A binder for this site on a T9SS type A sorting domain-containing protein from Tenacibaculum has to cover greasy strand and loop side chains while accommodating the lysines beside them. That means burying hydrocarbon without stranding charges or backbone polar groups.

Target sequence: SIYKSANNNLTITGLQTDKASLNMFSILGKKIISIQFKSTGVHVIQLPKTSVGIYIIELTSSLGKINKKIIIE

Starting binder, a 91-residue minibinder: DDDDDEEFDALFARLFNLILNDGDEEEILRVLRELASPKNRKRLRRRLRRMDRFLKIIEEDDDGFELSDEQKAIIRKVKRAKRLIERFLNN

Here is the predicted structure of the unmutated complex.
Amino acid sequence: SIYKSANNNLTITGLQTDKASLNMFSILGKKIISIQFKSTGVHVIQLPKTSVGIYIIELTSSLGKINKKIIIE
Amino acid sequence: DDDDDEEFDALFARLFNLILNDGDEEEILRVLRELASPKNRKRLRRRLRRMDRFLKIIEEDDDGFELSDEQKAIIRKVKRAKRLIERFLNN
């Protein structure tokens, strides 16, 4: 599961692989964030100051890709 | 990677800002021609494909909440601008 939490953090739970890549994009396709994970489980990422809008999270691992929209307000 | 070209990103953002705000037609065409130039054309096509994929995700993802009327309007305008760019590129 991927969700935005309080304090402008992005939380990833249930990561089942020890290697994964997370990218965050604007709706125009510009990559805002790129992060690599090296362990399973729960990860919390503090988002940089980001304009209000709709964004796409893409999590890529050996198990495939997961996409999710998030709203920054 | 294609995501490391800051000049391309600036031109692409400028184009959308011009189109969405009914900007100067001559400037829109100038930026379009630069983006469709041989050096940028492949990157432009890839960016448009990425946008198309993202727009579908936004419209099909019901795992949260409905988009506001303002957000829906922005999405419609972005889709219209994308179609304009695609027509230019394919003609």

All structures and changes in binding described here were computed, and none was measured. Substitutions always refer to the binder, and target residues are identified as such.

## Variant 1: loop residues 61 and 65

D61->N with F65->L was predicted to be tolerated. N61 hydrogen-bonded to target K69, which D61 had only grazed. L65 kept the contact with target I71 and added a backbone hydrogen bond to K69. Binder I58 lost target I27, however, so gains and losses may have cancelled. The starting design stayed in place.

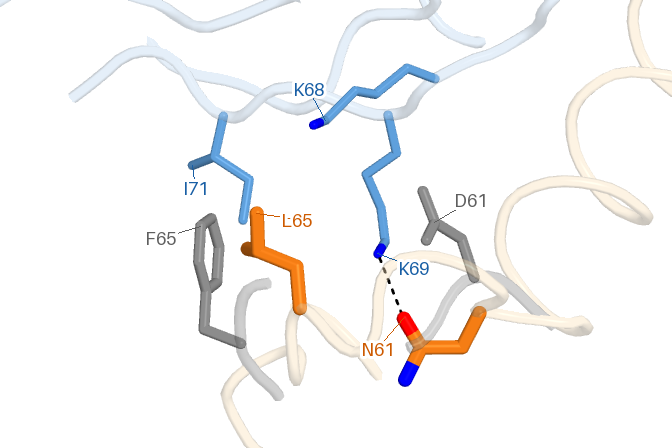
D61->N and F65->L near target K68, K69 and I71, with old side chains gray, new ones orange and target residues blue. The close-ups each come from a single predicted structure, whose polar contacts are dashed; only those that persist from model to model count as bonds in the text.

## Variant 2: helix 3 residues 50 and 54

R50->I and F54->L left the modelled interaction about as strong, and were not kept. I50 still lay against target F25 and G29 but could not replace arginine's hydrogen bond to the G29 backbone. L54 retained target F25 and I56 while losing G29. Aliphatic side chains apparently covered this patch adequately.

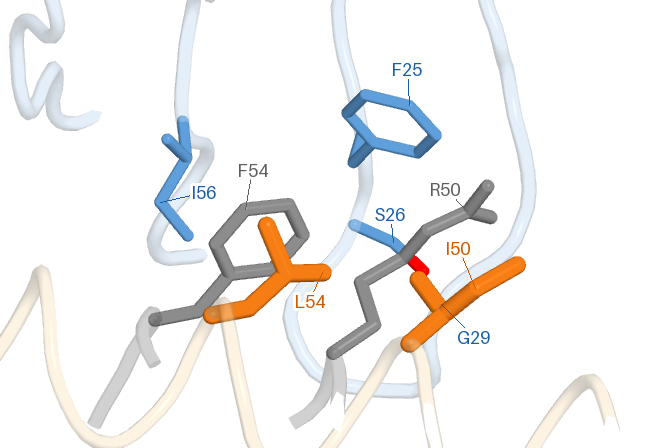
R50->I and F54->L beside target F25, G29 and I56.

## Variant 3: helix 3 residues 47 and 54

With R47->K and F54->V, the binder was expected to be much weaker. K47 still touched target G29, while V54 lost G29 but kept target F25 and I56. Binder R50 now sat near the like charge of target K31. These modest shifts hardly explained so large a drop.

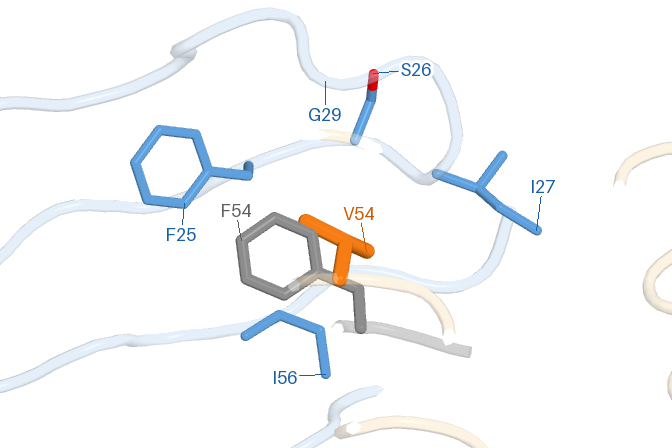
F54->V beside target F25, G29 and I56.

## Variant 4: helices 1 and 4

F12->V plus Q71->L was predicted to be neutral and was not adopted. In helix 1, the small valine nearly lost target L28, which F12 had covered. In helix 4, leucine extended the contact with target I54 to target G53 and I71, perhaps compensating.

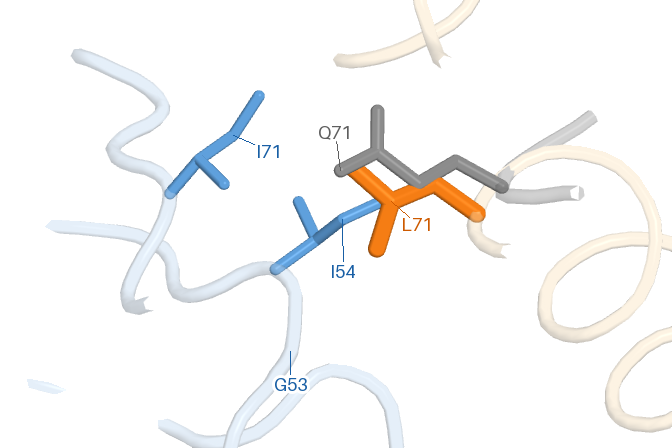
Q71->L beside target G53, I54 and I71.

## Variant 5: helix 3 and the following loop

The modelled interaction got weaker with I57->L and D61->Y. L57 kept target N67 but lost target I56. The bulky Y61 only brushed target N67 and K69, so the loop gave up a negative charge near a lysine for little packing. Either substitution could have been responsible.

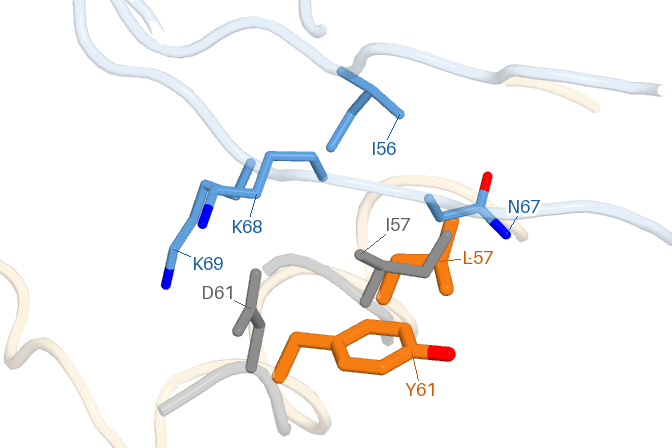
I57->L and D61->Y near target I56, N67 and K69.

## Variant 6: helix 3 residues 51 and 58

M51->E with I58->L was predicted to be severely damaging, and the complex could not be modelled confidently. M51 had rested on target L28, and I58 on target I27, I54, I56 and K69. A carboxylate beside leucine would be costly to bury, but reshaping residue 58 may also have mattered.

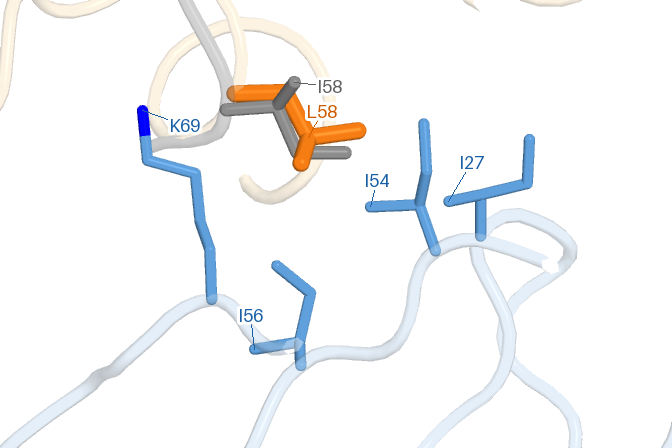
I58->L with target I27, I54, I56 and K69.

## Variant 7: N-terminus and helix 4

D3->E and I75->V made no appreciable difference to predicted binding. E3 lost the salt bridge to target K31, and the shorter V75 only grazed target I54, where isoleucine had packed. Neither contact seemed essential, and the starting design remained the best design so far.

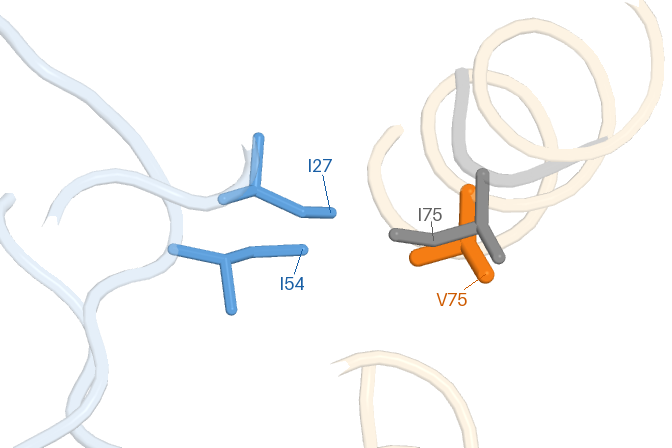
I75->V near target I27 and I54.

## Variant 8: helix 3 residues 54 and 57

Combining F54->V and I57->L gave what was expected to be a stronger binder, now the best design so far. V54 again held target F25 and I56 without G29, but this time L57 kept both target I56 and N67. The neighbouring side chains may have fitted better together, though the contacts showed no obvious gain. Each had appeared in a weaker variant, which cast suspicion on their earlier partners, R47->K and D61->Y.

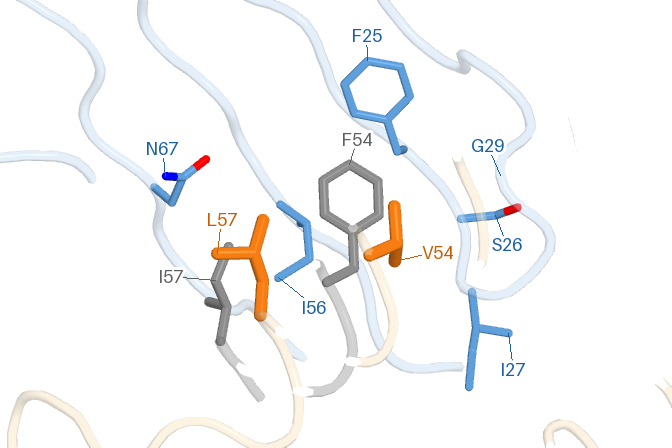
F54->V and I57->L beside target F25, I56 and N67.

## Variant 9: helices 1 and 3

F16->H with I58->F was predicted to be damaging. H16, in helix 1, still touched target L28. F58 kept isoleucine's packing partners but lost its backbone hydrogen bond to target K69, suggesting that the larger ring disturbed the end of helix 3.

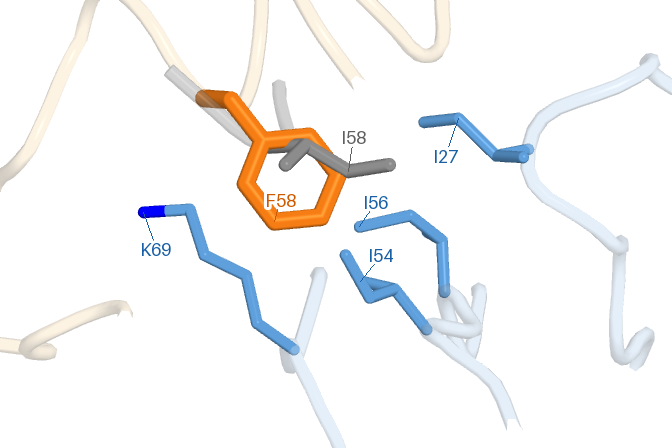
I58->F among target I27, I54, I56 and K69.

## Variant 10: residues 16 and 71

A weaker binder was expected from F16->H and Q71->D. Both kept their target partners, L28 and I54 respectively, but aspartate put a charge against a hydrophobic side chain, plausibly at a desolvation cost. Binder D3 also lost its salt bridge to target K31, while D9 gained one to target K30.

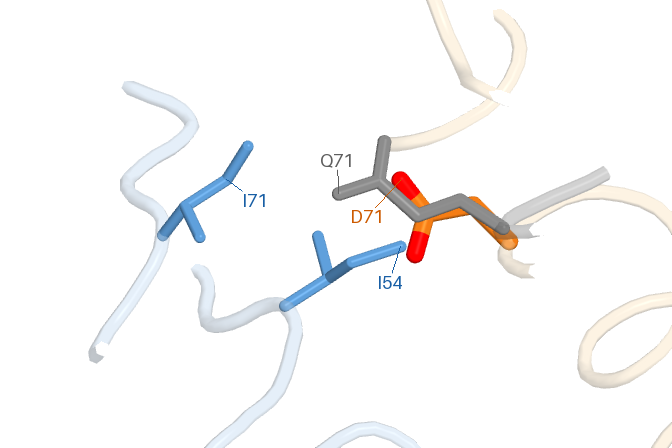
Q71->D near target I54 and I71.

## Variant 11: helix 1 and the loop

The modelled interaction got stronger with F12->H and F65->P, and both were carried into the new best design so far. H12 stayed on target L28. P65 preserved the packing on target K69 and I71 and added a backbone hydrogen bond to K69, while binder D61 bonded to the K69 backbone. Proline may have set the loop's shape for pairing with this strand, although its effect was not isolated.

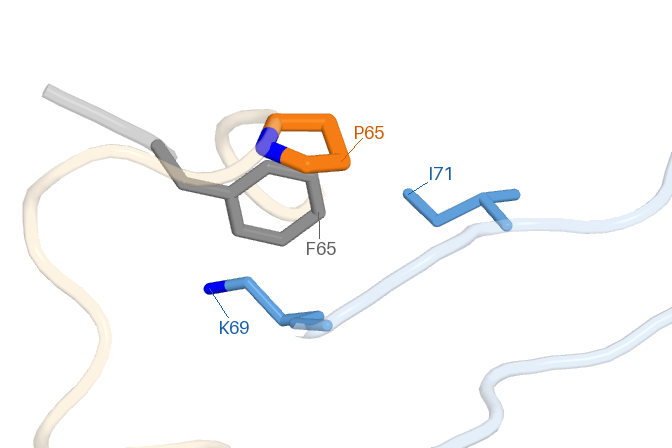
F65->P beside target K69 and I71.

## Variant 12: residues 16 and 86

F16->H with E86->R was predicted to be tolerated, leaving the best design so far unchanged. H16 maintained contact with target L28, and residue 86, in helix 4, made no lasting target contact with either charge. This hinted that I58->F and Q71->D, more than the histidine, had caused the earlier losses.

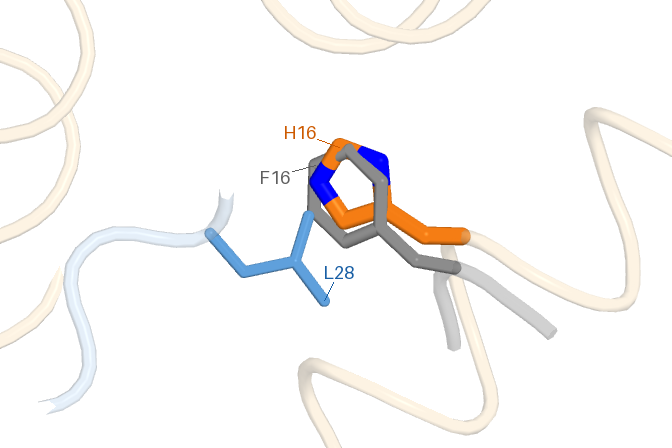
F16->H beside target L28.

## Variant 13: residues 50 and 65

R50->K and P65->F made the modelled interaction far weaker. K50 kept its packing but lost the hydrogen bond to the backbone of target G29, and F65 lost the backbone bond to target K69. Since R50->I had shed the same G29 bond in a tolerated variant, the loop was the likelier cause.

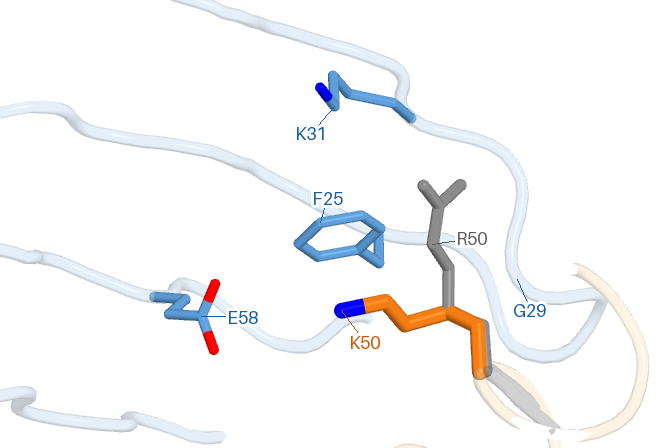
R50->K near target F25, G29 and K31.

## Variant 14: residues 58 and 65

I58->F together with P65->F was expected to give a much weaker binder. Both positions lost their backbone hydrogen bonds to target K69, as did binder D61. F58 gained target I27, and binder L57 and D62 found new polar contacts with K69, but these apparently could not replace the original arrangement.

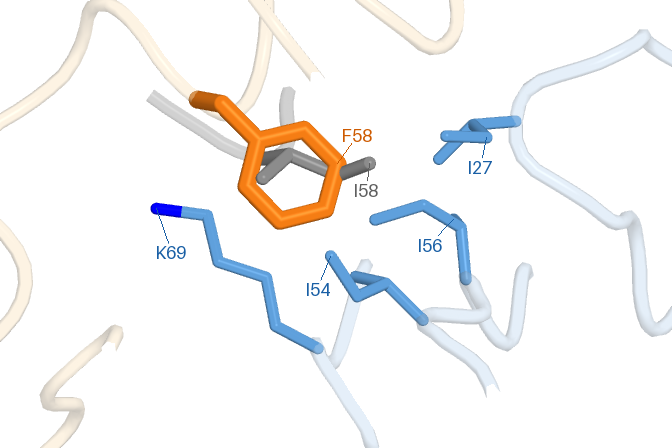
I58->F among target I27, I54, I56 and K69.

## Variant 15: loop residues 66 and 67

E66->L and L67->F were predicted to be highly damaging. Residue 66 stayed marginal to the interface, while F67 added target I71 to leucine's partners, target I54 and K69. Yet binder D61 and P65 each lost a hydrogen bond to K69, as though the extra hydrophobic bulk had displaced the loop.

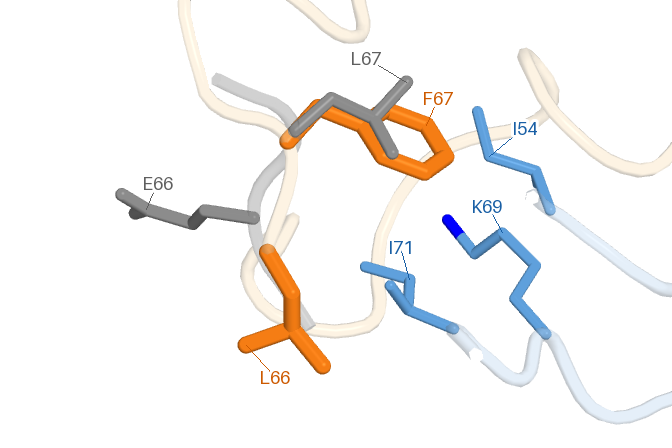
E66->L and L67->F near target I54, K69 and I71.

## Variant 16: the loop and helix 4

The modelled interaction held steady with E66->D and I74->L, which were not retained. D66 preserved the loop's charge and still only skimmed target I71. L74 settled against target I27, which isoleucine had scarcely reached, but the added packing brought no evident benefit.

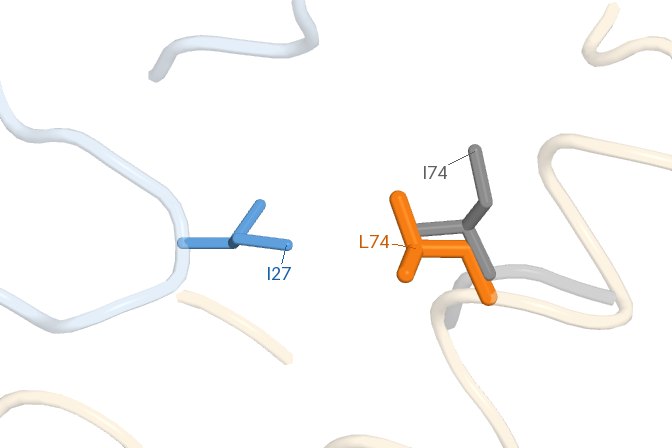
I74->L beside target I27.

## Variant 17: N-terminus and loop

D3->W with P65->E was expected to yield a weaker binder. W3 spread across target K31 through S34, and binder D1 took over the K31 salt bridge. E65 lost proline's backbone bond to target K69 and most of its packing there and on target I71, which probably outweighed the tryptophan's new contacts.

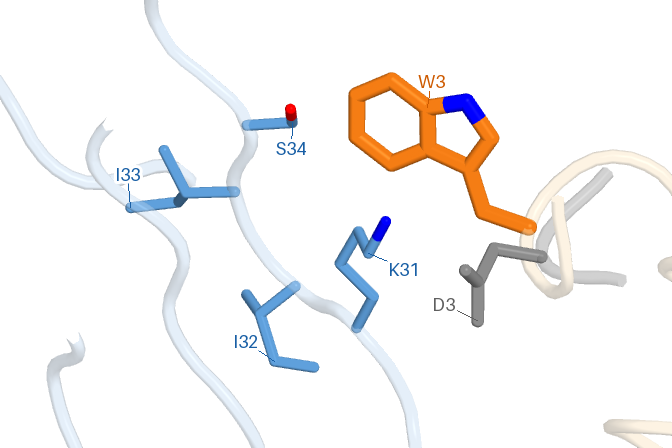
D3->W along target K31, I32, I33 and S34.

## The resulting design

Variant 11 was the best overall, carrying F12->H, F54->V, I57->L and F65->P. Its interface was modelled confidently, and it was expected to bind far more strongly than the starting design.

Final sequence: DDDDDEEFDALHARLFNLILNDGDEEEILRVLRELASPKNRKRLRRRLRRMDRVLKLIEEDDDGPELSDEQKAIIRKVKRAKRLIERFLNN

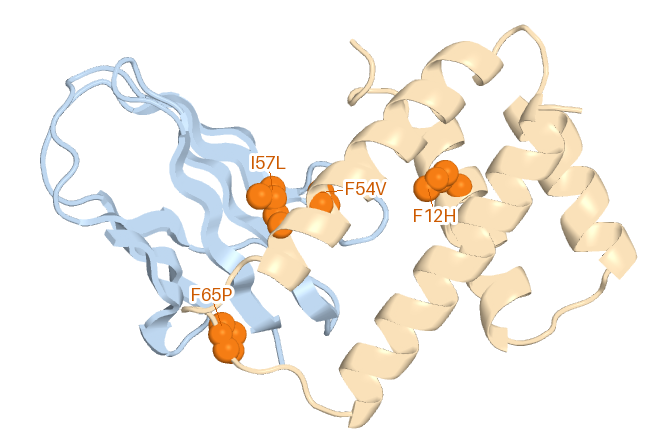
The final complex, with the target pale blue, the binder pale orange and substituted side chains as orange spheres.

## What the target wants

The predictions favored medium-sized hydrophobic side chains along binder helix 3: M51 on target L28, V54 with L57 across target F25, I56 and N67, and I58 on target I54 and I56. They also favored a loop of D61, P65 and L67 that packed around target K69 and made backbone hydrogen bonds with it. R47 on target G29 appeared worth keeping, whereas binder positions 3, 12, 16, 50, 74 and 75 allowed some variation.

The models argued against aromatic bulk at binder positions 58, 61 and 67, acidic residues at 51 and 71, and replacing P65. Since substitutions came in pairs, these attributions remained inferences, but extra packing repeatedly failed to improve predicted binding when hydrogen bonds to target K69 were lost.